# Fitting a minibinder to a Desulfobotulus thioredoxin-like protein

The starting design is a 93-residue minibinder that lays three helices against a thioredoxin-like protein from Desulfobotulus. Helix 2 touches the target's Met51 and Leu65, helix 4 covers Pro9, Val10 and Asp36 to Lys39, and helix 5 runs from Pro12 and Arg13 toward Arg45.

Target sequence: MEVFFYKLPVCPRCLAAERHVRRILADSPHEIHTMDILKNRQRAREEGISMAPAIRVNRRVLSGLWLSEMKIRKFLEESFEMDQG

Starting binder: QNFEELAEEVNEEELSPDEREMLRLAREGFEEAKKVFSPEDFALFERVLSGDSSLVYEVYDIIRTTPLTSRQRFLMGEAVKWAVYVILNDPNN

A model of the two together, with the target as the first chain:
């Protein structure tokens, strides 16, 4: 499964969220793709992403000013469960 | 039109909770940048906050290289993030 993580360079909340994602997925076969949201703004707009940090798995997006580890874990687990069908 | 004027014209009742927090942090970052940046660096910072996306990475370099507290760096990064958010939500950009 491909996981797309949108961030900005000087963004401590993005860094924290990215560490959560990498920790949750550390032993999984899922790939993590990091995306600078401004350099990829057209793609971000098309995918419904306007705020960093943001995580996209297939058609699902989680974004917000502060993404706790619990929110991220729930989002990822739900996203992978939906794909098992 | 500069950031302070744009920020005062915002109708906060129309903003989501996340957008209000972003603007609040951006105002704090603006005030911190005003205190610590040279006039030249502050002018670039303000142009980014007013919507000039072409200067974002130059301003990030200024934030990285200026002696700042962790709080100041956080707030200035949040201010640039608010500017990028506005750019991303403006269909004309």
């Amino acid at each position: 499964m491909e996981v797309f993580f949108y961030k900005l360079p000087v963004c401590p909340r993005c860094l924290a969220a990215e560490r959560h994602v990498r920790r949750i997925l550390a032993d999984s076969p899922h790939e993590i793709h990091t995306m600078d949201i401004l350099k990829n703004r057209q793609r971000a707009r098309e995918e419904g992403i306007s705020m960093a940090p943001a995580i996209r798995v297939n058609r699902r997006v989680l974004s917000g000013l502060w993404l706790s580890e619990m929110k991220i874990r729930k989002f990822l687990e739900e996203s992978f469960e939906m794909d098992q069908g | 039109q500069n950031f302070e004027e744009l920020a005062e014209e915002v109708n906060e009742e129309e903003l989501s909770p996340d957008e209000r927090e972003m603007l609040r942090l951006a105002r704090e970052g603006f005030e911190e940048a005003k205190k610590v940046f040279s006039p030249e660096d502050f002018a670039l910072f303000e142009r980014v906050l007013s919507g000039d996306s072409s200067l974002v990475y130059e301003v990030y370099d200024i934030i990285r290289t200026t002696p700042l507290t962790s709080r100041q760096r956080f707030l200035m990064g949040e201010a640039v993030k608010w500017a990028v958010y506005v750019i991303l939500n403006d269909p004309n950009n």

All structures and binding effects here are computed and await experimental testing. Each mutant is made from, and compared with, the best design so far, called the reference.

## Helix 2 and the end of helix 5

Together, p.Glu28Gln and p.Leu88Met are predicted to boost binding greatly. Binder position 28 makes no steady contact either way. Met88, like leucine, rests against the target's Ile37, Arg41 and Ser50 and keeps a backbone hydrogen bond to Arg45. Elsewhere, the binder's Tyr60 reaches Leu8, and Asp18 and Asn93 gain hydrogen bonds. Flexible methionine may let the helices settle better, but neither swap is tested alone. Both enter the reference.

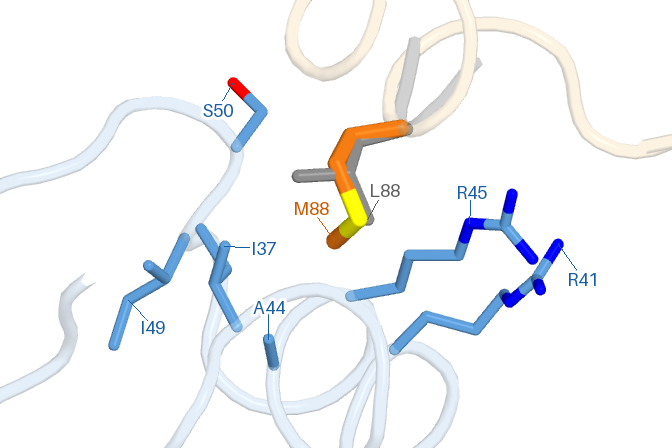
The p.Leu88Met swap near target Ile37, Arg41, Arg45 and Ser50, with the old side chain gray, the new one orange and target residues blue. Only one of the repeated predictions is pictured each time, with dashes for its possible hydrogen bonds; the text counts only contacts that most of the models share.

The swap p.Leu25Phe leaves predicted binding about the same. Leucine only grazes the target's Arg13, whereas the ring lies against it, and the binder's Glu21 gains a salt bridge to that arginine. These added contacts bring no clear benefit, so leucine stays.

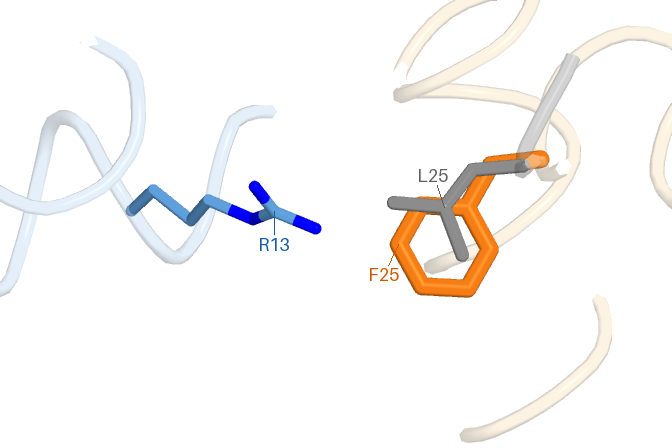
The p.Leu25Phe swap beside target Arg13.

The calculation strongly disfavors p.Asp18Gln with p.Glu21Lys. Both binder positions still touch the target's Leu65, and Gln18 keeps the hydrogen bond to its backbone, so contacts do not explain the drop. Removing two negative charges and adding a positive one near the target's Arg13 is a plausible cause.

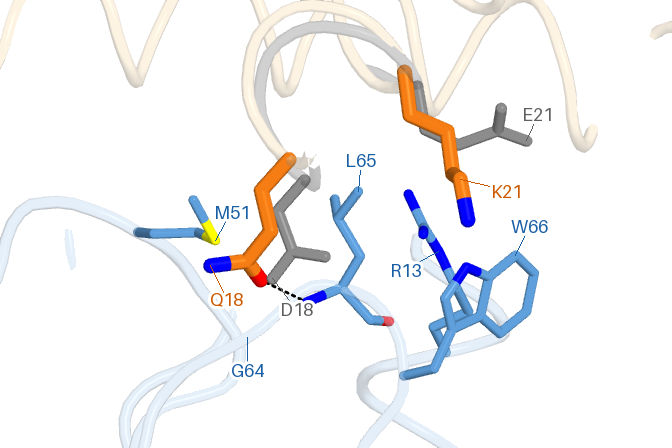
The p.Asp18Gln and p.Glu21Lys swaps with target Arg13, Met51, Leu65 and Trp66.

Combining p.Phe74Trp and p.Asp90Asn makes little computed difference. The larger ring rests on the target's Pro12 as phenylalanine does, and position 90 keeps its backbone hydrogen bond to Arg45. Neither swap is kept.

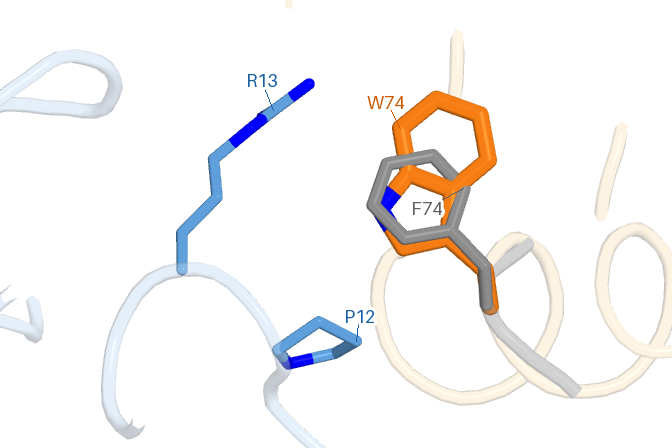
The p.Phe74Trp swap beside target Pro12 and Arg13.

## Facing Arg41, Arg13 and Asp36

With p.Ser53Ala, expected affinity is essentially unchanged. The binder's serine hydrogen-bonds to the target's Arg41, while alanine merely brushes Arg41 and Leu38. That bond appears dispensable, though the reference retains serine.

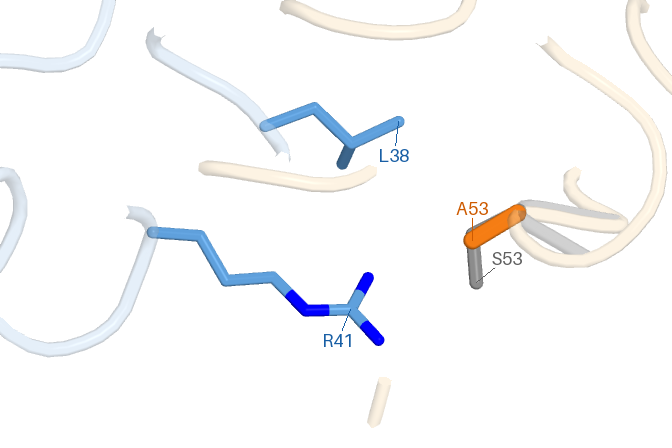
The p.Ser53Ala swap near target Leu38 and Arg41.

The swap p.Glu78Lys is expected to reduce affinity sharply. Glutamate only skims the target's Arg13 and Leu65, but lysine puts a positive charge close to the arginine. The binder also loses the Phe74 contact with Pro12, the Lys81 contact with Leu8 and the Asp18 hydrogen bond. Repulsion probably unsettles the wider interface.

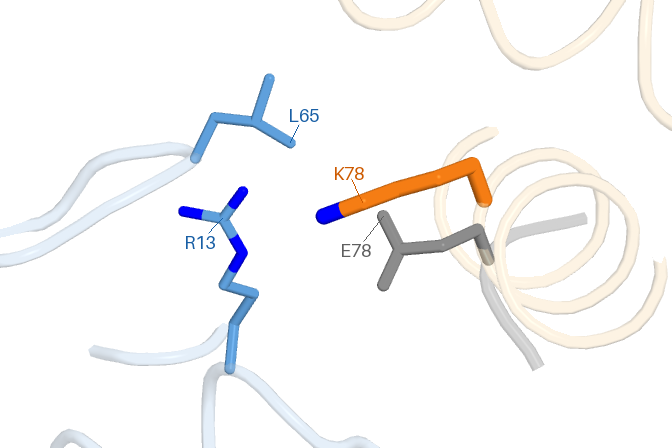
The p.Glu78Lys swap with target Arg13 and Leu65.

Pairing p.Tyr57Glu with p.Met88Leu is predicted to diminish binding greatly. The binder's Tyr57 lies against the target's Pro9, Asp36, Leu38 and Lys39 and hydrogen-bonds to Asp36. Glutamate gives all this up and sets one acid beside another. Leu88 keeps its packing but loses the backbone bond to Arg45, and the Tyr60 and Asn93 contacts gained earlier disappear. Either swap could contribute.

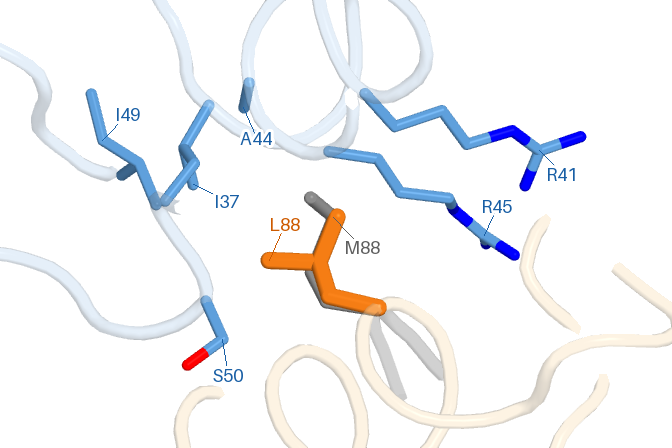
The p.Met88Leu swap among target Ile37, Arg41, Arg45 and Ser50.

On its own, p.Leu25Glu is expected to enhance affinity. A glancing contact with the target's Arg13 becomes a salt bridge, and the binder's Asn89 gains a hydrogen bond to Ser50. Since phenylalanine here changes little, complementary charge seems to matter more than bulk. This mutant becomes the reference.

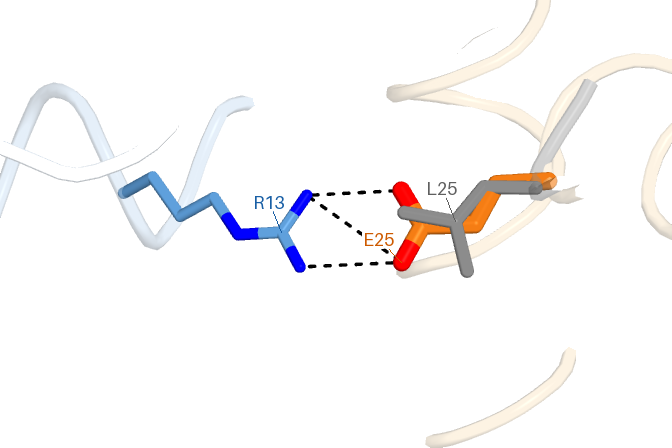
The p.Leu25Glu swap facing target Arg13.

## Around Leu8, Pro9 and Val10

The calculation is indifferent to p.Arg73Tyr. Arginine hardly reaches the target's Val10, while tyrosine covers both Val10 and Pro12. Meanwhile, the binder's Tyr60 loses a hydrogen bond to the Pro9 backbone, perhaps offsetting the extra packing. Arginine stays.

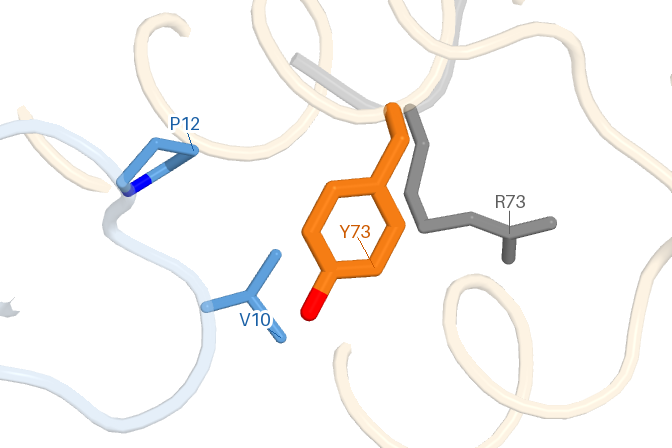
The p.Arg73Tyr swap beside target Val10 and Pro12.

Introducing p.Lys81Phe is expected to hurt binding badly. The binder's lysine lies along the target's Leu8 and Cys11, despite the like charge of nearby Arg13. Phenylalanine keeps those contacts and adds Ala52 and Leu65. However, Met22 leaves the target's Met51, and Asp18 and Ser53 lose hydrogen bonds, although Asn89 and Asn93 gain some. A rigid ring may push the binder out of position where a slender chain fits.

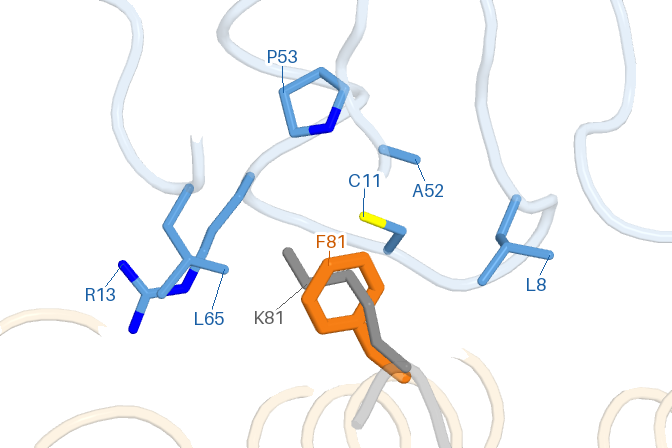
The p.Lys81Phe swap among target Leu8, Cys11, Arg13, Ala52 and Leu65.

A large drop in predicted binding follows p.Tyr57Asp. Aspartate forms a salt bridge with the target's Lys39 but abandons tyrosine's broad packing and its bond to Asp36. The binder shifts: Tyr60 moves from Leu8 to Asp36, Ile63 meets Val10, and Asp18 and Glu21 lose contacts with Leu65. This isolated swap suggests that one charge pair cannot replace the ring, consistent with the Glu57 mutant.

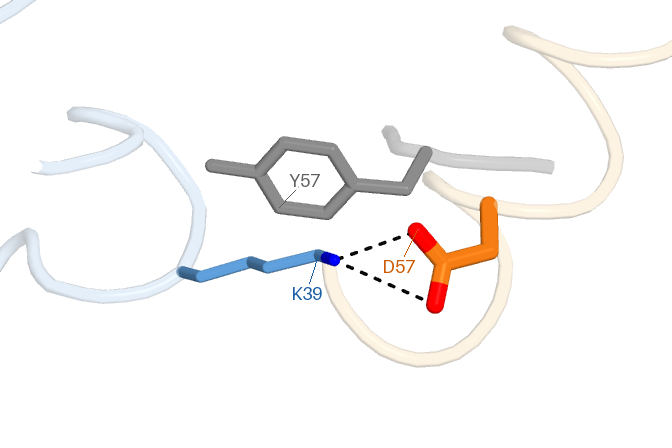
The p.Tyr57Asp swap near target Lys39, with the old binder laid onto the new pose.

## The two ends of the interface

The pair p.Arg64Thr and p.Met88Asp is heavily disfavored by the calculation. In the reference, Arg64 touches the target's Val10 and Met88 sits against Ile37, Arg41 and Ser50. The mutant cannot be placed reliably on the target, so its contacts are unknown. A short, charged side chain may be ill suited to the packing at 88, but Thr64 could share responsibility.

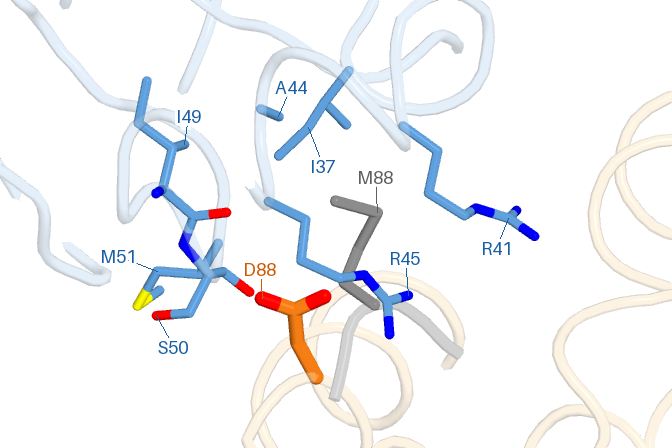
The p.Met88Asp swap with target Ile37, Arg41, Arg45, Ser50 and Met51.

At the binder's C-terminus, p.Asn93Gln is predicted to be neutral. Its backbone hydrogen bond moves from the target's Arg41 to Arg45, apparently an even trade, and the reference keeps asparagine.

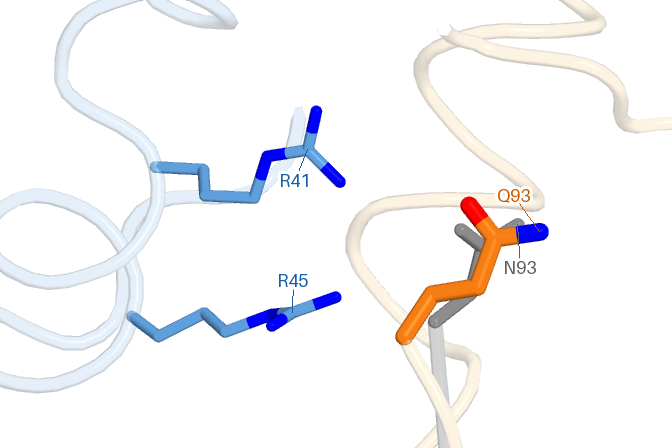
The p.Asn93Gln swap near target Arg41 and Arg45.

Making p.Glu25Asn and p.Arg64Lys together is expected to reduce affinity. Lys64 touches the target's Val10 just as arginine does, while uncharged Asn25 loses the salt bridge to Arg13 and finds no steady partner. The missing bridge is the likelier cause, given the earlier result for Glu25, though the swaps are not separated.

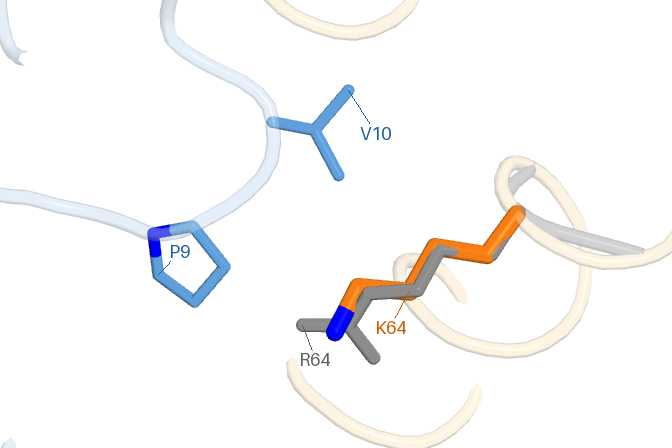
The p.Arg64Lys swap beside target Pro9 and Val10.

The combination of p.Lys81Glu and p.Met88Leu is predicted to diminish binding severely. An acid might seem suited to the target's Arg13, yet Glu81 forms no salt bridge and retains only Cys11, losing Leu8. Leu88 again lacks the backbone bond to Arg45. The binder's Tyr60 loses Leu8 and its bond to Pro9, and Phe74 leaves Arg13, while Asn89 and Asn93 gain hydrogen bonds. Lysine's long nonpolar stem may matter here, but the change at 88 clouds that reading.

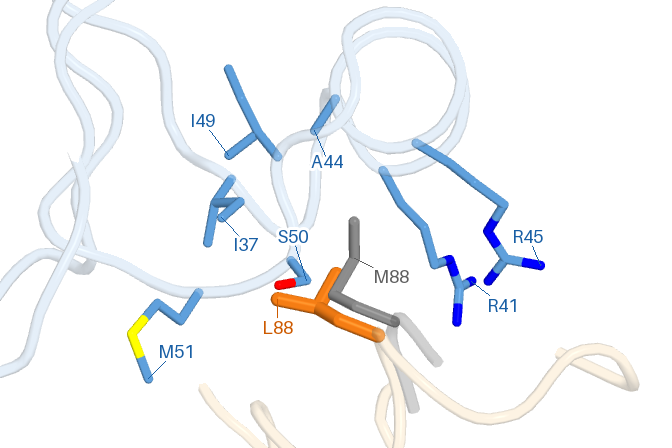
The p.Met88Leu swap with target Ile37, Arg41, Ile49, Ser50 and Met51.

Predicted binding holds steady with p.Arg73Leu. Leucine sits more fully against the target's Val10 than arginine does, while the binder's Glu78 gains packing with Arg13 and Lys81 bonds to the Ala52 backbone. As with tyrosine, more contact at this edge brings no clear gain, and the swap is dropped.

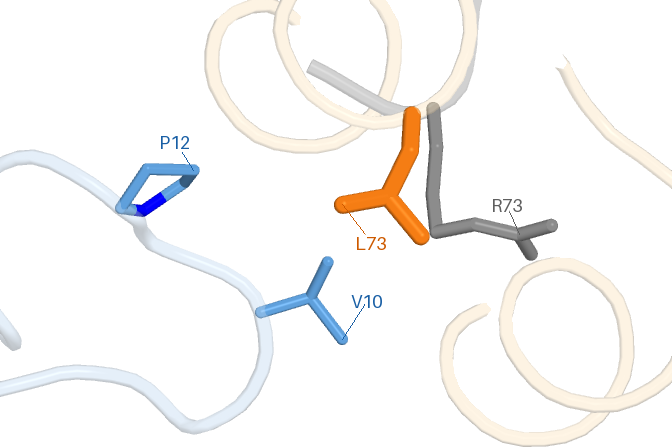
The p.Arg73Leu swap beside target Val10 and Pro12.

## What this target wants

The best design carries p.Leu25Glu, p.Glu28Gln and p.Leu88Met. It is predicted to bind far better than the start, with a confidently modelled interface.

Final binder: QNFEELAEEVNEEELSPDEREMLREARQGFEEAKKVFSPEDFALFERVLSGDSSLVYEVYDIIRTTPLTSRQRFLMGEAVKWAVYVIMNDPNN

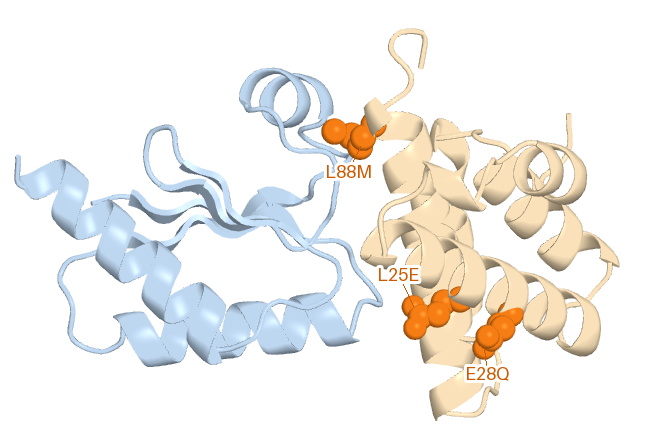
The final complex, with the target pale blue, the binder pale orange and side chains that differ from the start as orange spheres.

The predictions favor negative charge around the target's Arg13. Binder Glu25 and Glu78 both form salt bridges to it in the final model, and Asp18 and Glu21 are worth keeping beside Leu65. Added lysines in this neighborhood are best avoided.

At the center, the calculation prefers Tyr57, whose ring packs broadly while its hydroxyl can bond to the target's Asp36, and the long, slender Lys81 along Leu8 and Cys11. Mutants with an acid at either position, or phenylalanine at 81, fare much worse. Binder Met22, Val56, Tyr60, Phe74, Val84 and Tyr85 supply the surrounding packing, mostly untested by swaps.

Against the target's Ile37, Arg41 and Ser50, the favored designs carry flexible, nonpolar Met88, although its effect is never isolated. Binder positions 53, 73 and 93 tolerate the swaps tried, as do 74 and 90 together. Extra contacts alone do not reliably improve predicted binding, so the calculations favor matching charge at Arg13 while preserving the central packing.